User: The target is the VRR-NUC domain-containing protein, from Bacteria, and the binder is a 93-residue minibinder.
Target sequence: MAARWTLEDVRRIEARRIGRKLGLPEALPMPTEHEEQKALMDWWRWYAPACGLDERLLMAIPNAGKRSRATGRWFKAEGLRAGAPDLLLAVPRGRRHGLFVENKRRTGGRVSGEQEDMLALLAAQGYQVTVCRGWDEARATIQQYMEAES
Starting binder sequence: MEENYYDVFEKTLDKILEISKKMKGKSYEEKIEIIKKEGGGIFFMLAYQLKKSKKAIKEILYEIAEVIESRDGKGEEAKEFVDLLIELYEDKQ

Co-folded model of the target and the binder:
């Protein structure tokens, strides 16, 4: 008696067939943070005009990153903030003044205490604040935000 | 959790089917507007996660349309969406 196939079993067989045809490994490489951000910005460049918006309204917020301690101290004196989210969408919607997105890696990324404090501060000022894992989750968040009634 | 091509294909298939349903009965101009707002995520997801050529991405999209036909009998609607998405992406080059 043949085993009963679930929908998930069928989907896995179909995906495996296509992957083999196209020479794809079953496990896909994890995108770098730069690749994630570029993907999001390329999508935004495509999406923003459809909403009647200038693409510059989605901005990356610089941070100290991997800079040396000396370099990091100088940039902080000029307004770099520990825990600042990665992205600002400078478009008000409804009662929200804009959207901040913190984009963590898909695995291993944690929200630090400084990040939690900053996210809470921004939320108290009337911004939507969202933590996303990867560019596609960030895209979906931005799209949902833009689709909300003003 | 590590991404695999099962997950990528399923997300793509579901999105193609969803958009195809929204396009049903719409004018060409309305279909284009839907695809501009909804379809870009599909192409960019495949381009960046699979790190494959534009030709390979086109082949993946048509293979998924064949899966939609096999599953739901909606392959022609899915193919229309894929045709238009690829046309729009290439026109923006």
């Amino acid at each position: 008696m043949a085993a009963r196939w679930t929908l998930e079993d069928v989907r896995r067989i179909e995906a495996r067939r296509i992957g083999r045809k196209l020479g794809l490994p079953e496990a896909l490489p994890m995108p770098t943070e730069h690749e994630e951000q570029k993907a999001l910005m390329d999508w935004w460049r495509w999406y923003a005009p459809a909403c009647g918006l200038d693409e510059r309204l989605l901005m990356a917020i610089p941070n100290a990153g991997k800079r040396s301690r000396a370099t990091g101290r100088w940039f902080k004196a000029e307004g770099l903030r520990a825990g600042a989210p990665d992205l600002l969408l400078a478009v008000p919607r409804g009662r929200r003044h804009g959207l901040f997105v913190e984009n963590k890696r898909r695995t291993g990324g944690r929200v630090s205490g400084e990040q939690e404090d900053m996210l809470a501060l921004l939320a108290a000022q009337g911004y939507q604040v969202t933590v996303c894992r990867g560019w596609d989750e960030a895209r979906a968040t931005i799209q949902q935000y833009m689709e909300a009634e003003s | 959790m590590e991404e695999n091509y099962y997950d990528v294909f399923e997300k793509t298939l579901d999105k193609i089917l969803e958009i195809s349903k929204k396009m049903k009965g719409k004018s060409y101009e309305e279909k284009i507007e839907i695809i501009k707002k909804e379809g870009g995520g599909i192409f960019f997801m495949l381009a960046y996660q699979l790190k494959k050529s534009k030709k390979a991405i086109k082949e993946i999209l048509y293979e998924i349309a064949e899966v939609i036909e096999s599953r739901d009998g909606k392959g022609e609607e899915a193919k229309e969406f894929v045709d238009l998405l690829i046309e729009l992406y290439e026109d923006k080059q």
The structures and the changes in binding are all computed; none has been measured. The first variant carries three substitutions: Gln49→Leu and Leu50→Ile at the end of helix 2, and Lys92→Ile in the C-terminal loop. How does it fare?

Advisor: It is predicted to be neutral, so the starting design remains the parent. Leu49 still only grazes the target around Leu28 and Arg106. Ile50 keeps its parent's contact with the target's Leu28 and adds Leu24, while Ile92 rests against Trp46 as Lys92 did. The likely reason is that greasy side chains here replace contacts that were already largely nonpolar.

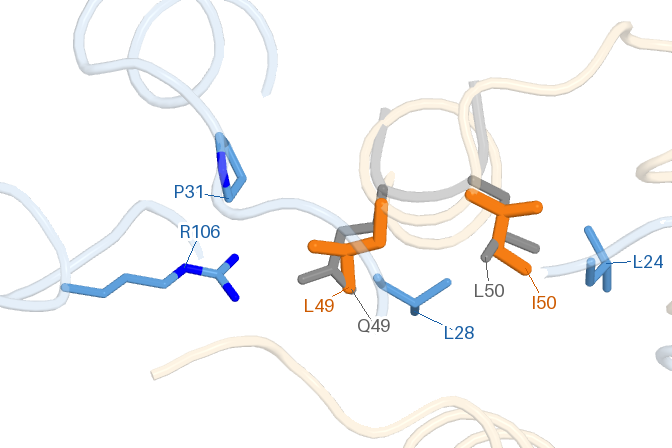
Gln49→Leu and Leu50→Ile, with the old side chains in gray, the new ones in orange and the target's Leu24, Leu28, Pro31 and Arg106 in blue. These views use one predicted model apiece and draw its polar contacts as dashes; the description keeps to bonds found in a majority of the models.

User: Glu33→Asn, also on helix 2, removes a negative charge. What does that do to the parent?

Advisor: By the model, next to nothing: the variant ranks level with the parent, which stays. Glu33 only grazes the target's Ala50, and Asn33 has no steady contact at all. A residue this marginal probably has little binding to lose.

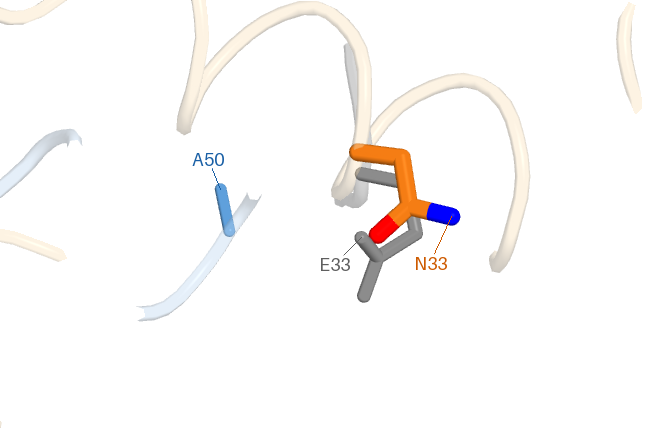
Glu33→Asn beside the target's Ala50.

User: On helix 3, Arg71→Tyr swaps a long positive side chain for an aromatic one. Is the variant better or worse?

Advisor: Better: it is predicted to be beneficial, and Tyr71 goes into the new parent. Arg71 forms a salt bridge with the target's Glu14 but also sits close to Arg11, a like charge. Tyr71 instead lies against Leu7, Val10 and Glu14. Losing the repulsion and gaining nonpolar contact plausibly outweighs the lost salt bridge.

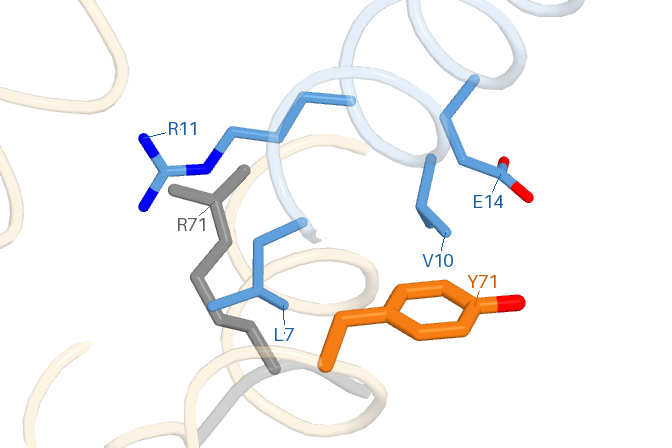
Arg71→Tyr near the target's Leu7, Val10, Arg11 and Glu14.

User: The next variant combines Tyr5→Leu at the start of helix 1 with Gly41→Phe and Met45→Tyr on helix 2. What is the verdict?

Advisor: It is superior by the score, and all three substitutions join the parent. Leu5 gives up Tyr5's side-chain hydrogen bonds to the backbone of the target's Ala15 and Gly19, but keeps contact with Leu24 and Glu26. Phe41 now covers Arg139, which Gly41 hardly reached, and Tyr45 contacts Trp135 and Asp136. The larger side chains on helix 2 may account for the gain, though this variant cannot divide the credit among the three.

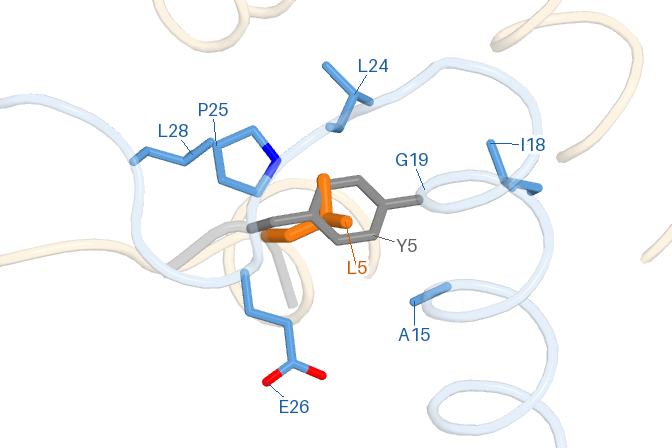
Tyr5→Leu near the target's Ala15, Ile18, Gly19, Leu24, Pro25, Glu26 and Leu28.

User: Gln49 comes up again, this time alone, as Gln49→Tyr. In the current parent it hydrogen-bonds to the target's Arg106. Does tyrosine serve as well?

Advisor: No, the variant is less likely to bind, by the model, and the parent stands. Tyr49 keeps the hydrogen bond to Arg106, and nearby Tyr48 even gains one to the target's Glu36. The contacts therefore don't explain the loss.

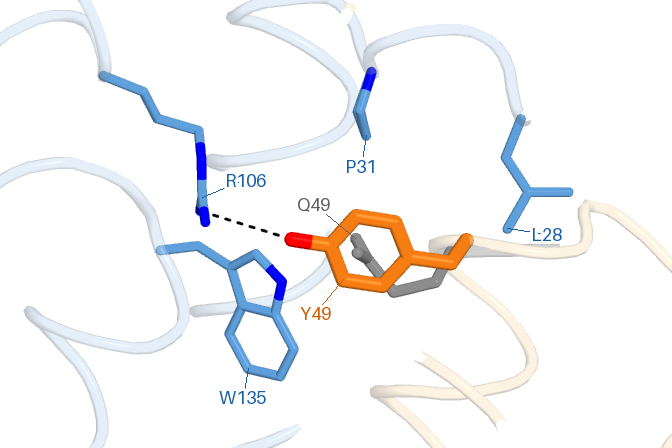
Gln49→Tyr near the target's Leu28, Pro31, Arg106 and Trp135.

User: What about Phe41→Ile, which keeps position 41 on helix 2 nonpolar but removes the ring?

Advisor: This is a predicted loss, so Phe41 stays. Ile41 still touches the target's Arg139 and adds Trp43 and Trp135, while neighboring Tyr45 loses its contact with Asp136. More contacts at the position itself, yet a worse rank: the contact list alone doesn't settle why.

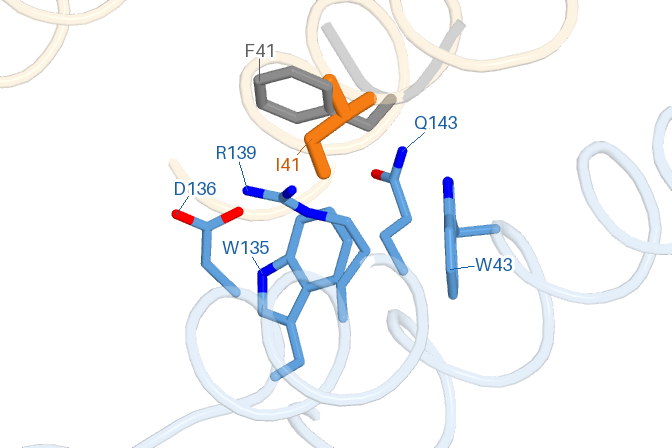
Phe41→Ile near the target's Trp43, Trp135, Asp136, Arg139 and Gln143.

User: Glu2→Lys reverses a charge in the N-terminal loop. How does that variant rank?

Advisor: About level with the parent, which is kept. Glu2 lightly meets the target's Met30, and Lys2 lies more fully against it. Met30 is uncharged, which may be why the sign of the charge matters little here.

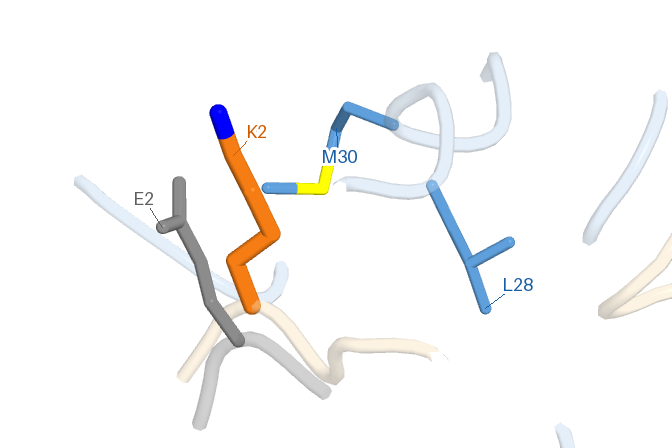
Glu2→Lys near the target's Leu28 and Met30.

User: And Leu13→Tyr, midway along helix 1?

Advisor: Predicted to be neutral, so Leu13 remains. Both side chains rest on the target's Arg11, and the extra size and hydroxyl of tyrosine bring no new target contact at this position. That fits the unchanged rank.

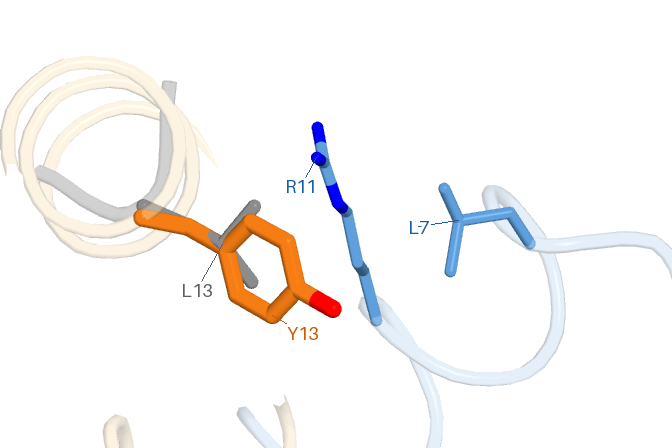
Leu13→Tyr near the target's Leu7 and Arg11.

User: Phe44→Asn puts a small polar side chain on helix 2, where Phe44 lies against the target's Asp42, Trp43 and Trp46. What follows?

Advisor: The variant ranks worse, and Phe44 is retained. Asn44 keeps only glancing contact with those residues. Asparagine is smaller and polar, so it probably cannot replace the nonpolar surface that phenylalanine offers the two tryptophans.

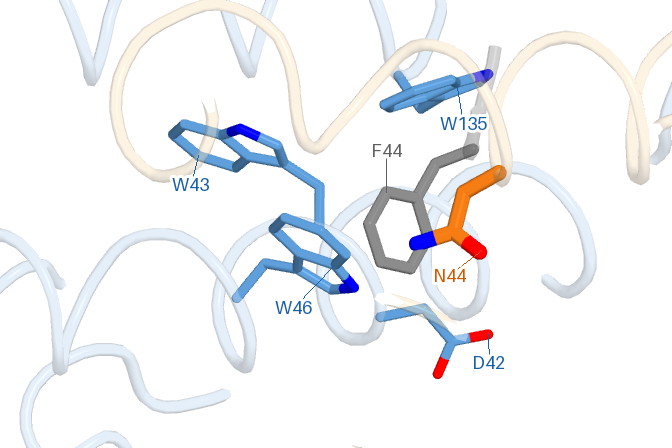
Phe44→Asn near the target's Asp42, Trp43, Trp46 and Trp135.

User: Another triple: Phe9→Tyr on helix 1, Tyr48→Trp on helix 2 and Lys52→Asn in the loop after it. How does it compare?

Advisor: It is predicted to be strongly deleterious, and none of the three is kept. Tyr9 touches the same target residues as Phe9. Trp48 loses Tyr48's hydrogen bonds to the target's Lys38 and Asp42, though it reaches Pro31, Glu36, Arg106 and Trp135. Asn52 loses both Lys52's hydrogen bond to the backbone of Leu22 and its contact with Leu24. The lost polar contacts at 48 and 52 are the likelier cause, but the substitutions were not separated.

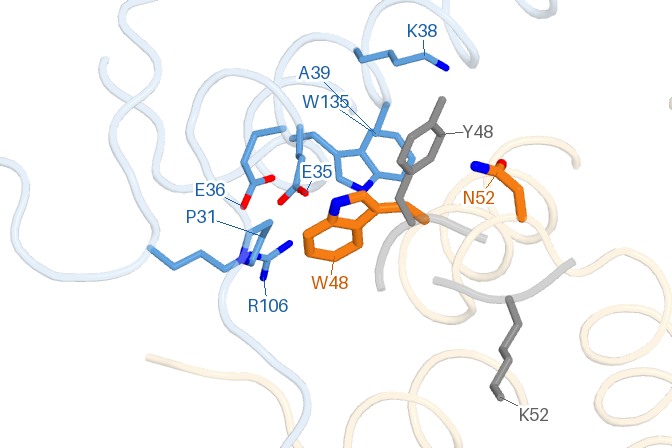
Tyr48→Trp and Lys52→Asn near the target's Pro31, Glu35, Glu36, Lys38, Ala39, Arg106 and Trp135.

User: Now Phe9→Leu, Phe41→Ile and, on helix 4, Leu88→Ser. Where does that variant land?

Advisor: Far below the parent by the score, so all three are dropped. Leu9 keeps the target's Ala15 and Ile18 but lets go of Arg11 and Glu14. Ile41 touches Trp135 and Arg139, and Ser88 meets Trp46. Elsewhere, Lys11 loses its salt bridge with Asp136. Phe41→Ile was already unfavorable alone, so it may contribute; the shares of the other two are unknown from this variant.

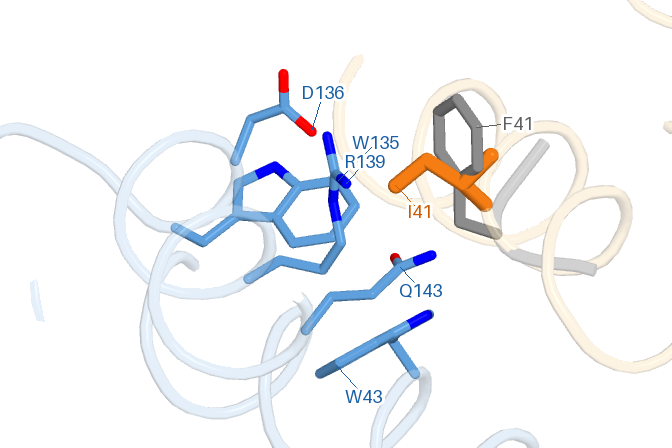
Phe41→Ile near the target's Trp43, Trp135, Asp136, Arg139 and Gln143.

User: Back at position 5, Leu5→Phe restores a ring without tyrosine's hydroxyl. Does it matter?

Advisor: Not by the model: the two are predicted to bind about equally, and Leu5 stays. Phe5 spreads over the target's Ala15, Ile18, Gly19 and Leu24 but gives up side-chain contact with Glu26. The backbone pairing with Glu26 survives. Either nonpolar side chain seems to suit this spot.

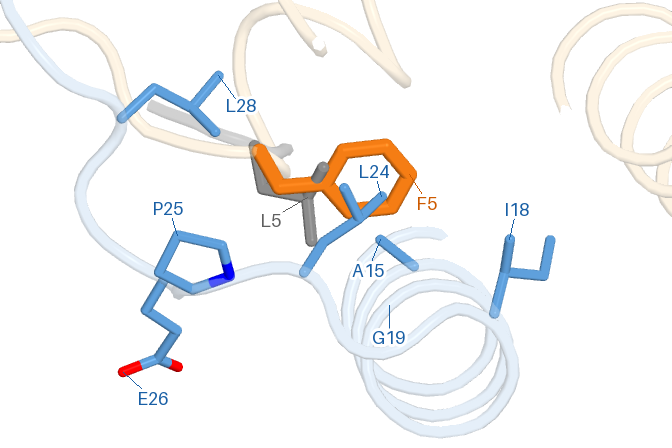
Leu5→Phe near the target's Ala15, Ile18, Gly19, Leu24, Pro25, Glu26 and Leu28.

User: Phe9→Leu can also be judged by itself. What does it do alone?

Advisor: It is more likely to bind, by the model, and Leu9 enters the parent. The side chain again gives up the target's Arg11 and Glu14 and holds on to Ala15 and Ile18. A smaller nonpolar residue may be enough for those two, and nearby Tyr6 and Leu5 gain contacts with Ala15 and Pro25. So this substitution, on its own, does not explain the earlier triple's steep loss.

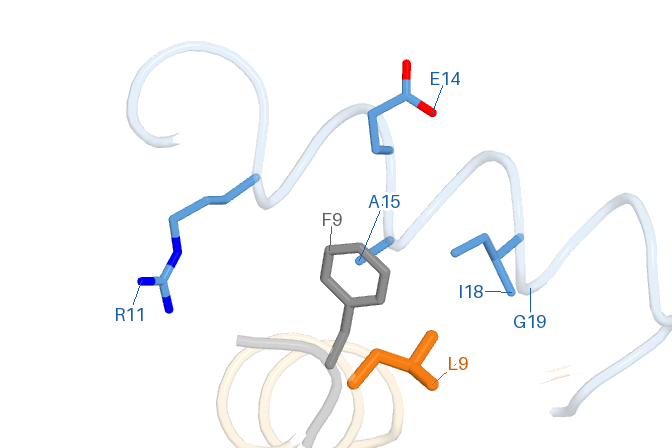
Phe9→Leu near the target's Arg11, Glu14, Ala15, Ile18 and Gly19.

User: With Leu9 in place, the next variant has Tyr6→Arg on helix 1, Phe41→Trp on helix 2 and Ile68→Met on helix 3. Its fate?

Advisor: It ranks worse, and the parent is unchanged. Tyr6 lies across the target's Arg12, Ala15, Arg16 and Glu26; Arg6 keeps only Arg12 and comes close to Arg16, a like charge. Trp41 still covers Arg139, and position 68 hardly meets the target either way. Salt bridges from Asp7 and Glu10 to the target's Arg12 and Arg11 also vanish. Added positive charge beside these arginines is a plausible cause, though not an isolated one.

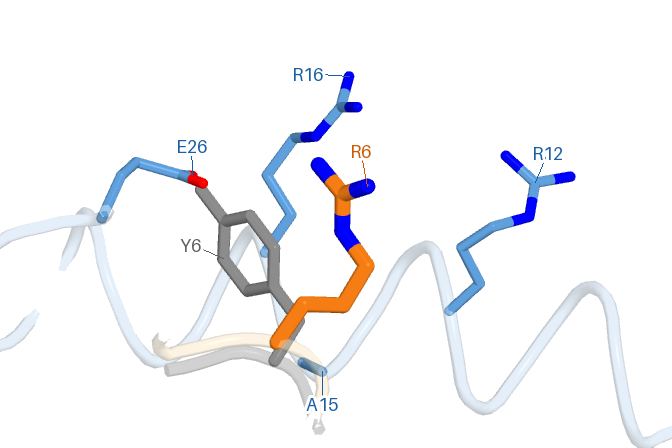
Tyr6→Arg near the target's Arg12, Ala15, Arg16 and Glu26.

User: Next come Gln49→Leu on helix 2 with Glu63→Gln and Val67→Ile on helix 3. How does this variant do?

Advisor: Much worse, by the model, so none is carried forward. Glu63 forms salt bridges with the target's Arg17 and Lys21; uncharged Gln63 keeps just a hydrogen bond to Arg17. Leu49 loses the hydrogen bonds to Arg106 and Trp135, while Ile67 still contacts Glu14. The lost charge pairing and hydrogen bonds probably hurt, in proportions this variant can't show.

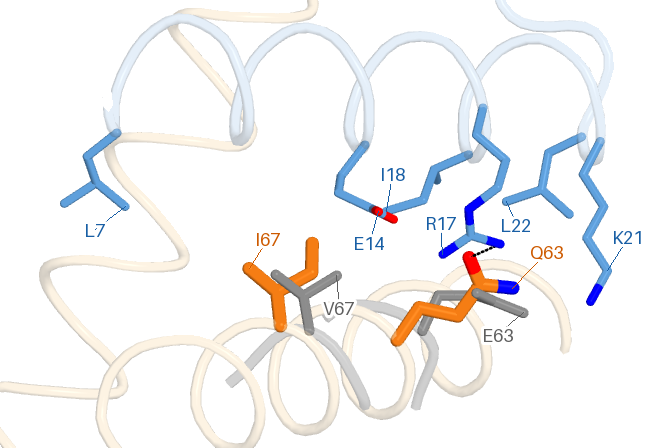
Glu63→Gln and Val67→Ile near the target's Leu7, Glu14, Arg17, Ile18, Lys21 and Leu22.

User: Val67→Leu tests position 67 alone. Is a slightly larger side chain tolerated?

Advisor: It is predicted to be deleterious, and Val67 stays. Leu67 touches the target's Glu14 just as Val67 does. Small contacts elsewhere are lost, including Glu10's hydrogen bond to the backbone of Arg12, but nothing at position 67 itself explains the drop.

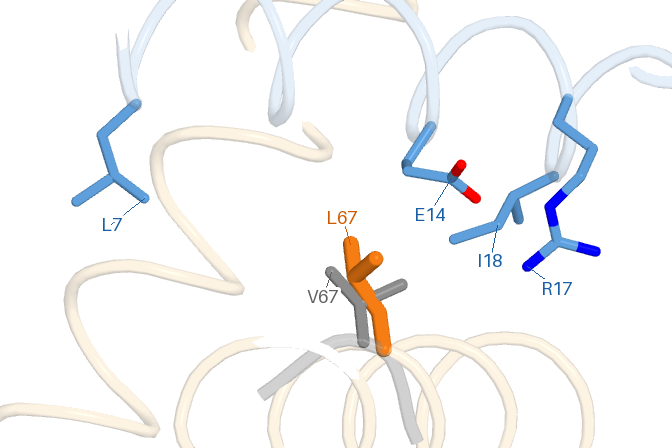
Val67→Leu near the target's Leu7, Glu14, Arg17 and Ile18.

User: Finally, Phe41→Gly takes position 41 back to its original residue. What happens?

Advisor: The variant is inferior by the score, so Phe41 is kept. Gly41, with no side chain to offer, only skims the target's Trp43, Asp136 and Arg139, and Lys11's salt bridge with Asp136 passes to Lys15. Lost bulk over Arg139 is the simplest explanation.

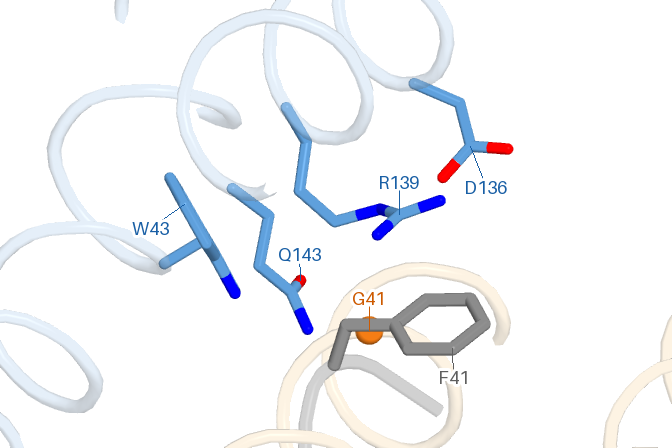
Phe41→Gly near the target's Trp43, Asp136, Arg139 and Gln143.

User: Which design is best overall, and how does it compare with the start?

Advisor: The best is the last parent, carrying Tyr5→Leu, Phe9→Leu, Gly41→Phe, Met45→Tyr and Arg71→Tyr. It is predicted to be far superior to the starting design.
Final binder sequence: MEENLYDVLEKTLDKILEISKKMKGKSYEEKIEIIKKEGGFIFFYLAYQLKKSKKAIKEILYEIAEVIESYDGKGEEAKEFVDLLIELYEDKQ

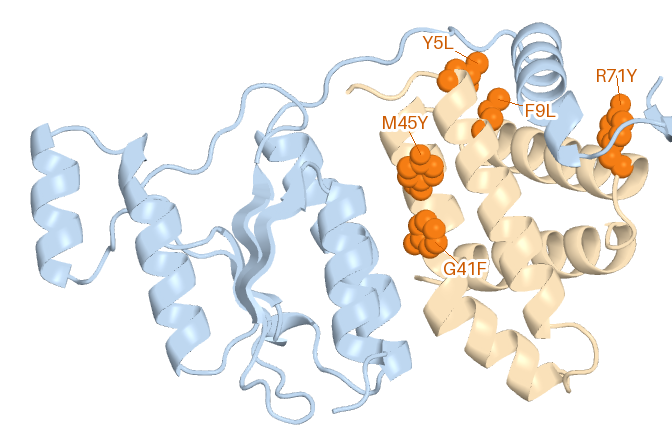
The whole final complex, with the target in pale blue, the binder in pale orange and the side chains that differ from the start as orange spheres.

User: What, then, does this target want from a binder?

Advisor: The predictions favor nonpolar and aromatic side chains over its greasy patches, with acids facing its many basic residues. On helix 1, leucine suits position 9, against Ala15 and Ile18, and leucine or phenylalanine serves at position 5. On helix 2, Phe44 should keep its ring against Trp43 and Trp46, and Phe41 is the best choice tried over Arg139: glycine and isoleucine each rank worse, and tryptophan was tested only in company. On helix 3, Tyr71 beats arginine beside Leu7, Val10 and Arg11, and Val67 is better left alone.

Polar contacts count too. Glu63 faces Arg17 and Lys21, and Asp7, Glu10 and Asp14 face Arg11 and Arg12; keeping those acids is sensible, though only Glu63 was changed directly, and in a group. Gln49 is best kept, since tyrosine ranks worse there. Tyr48 and Lys52 also look worth keeping, with less certainty because they changed together.

The main things to avoid are new positive charge near the target's Arg11, Arg12 and Arg16, and small polar residues against its tryptophans. Positions 2, 13 and 33 appear tolerant of the single changes tried, so they offer room for other needs.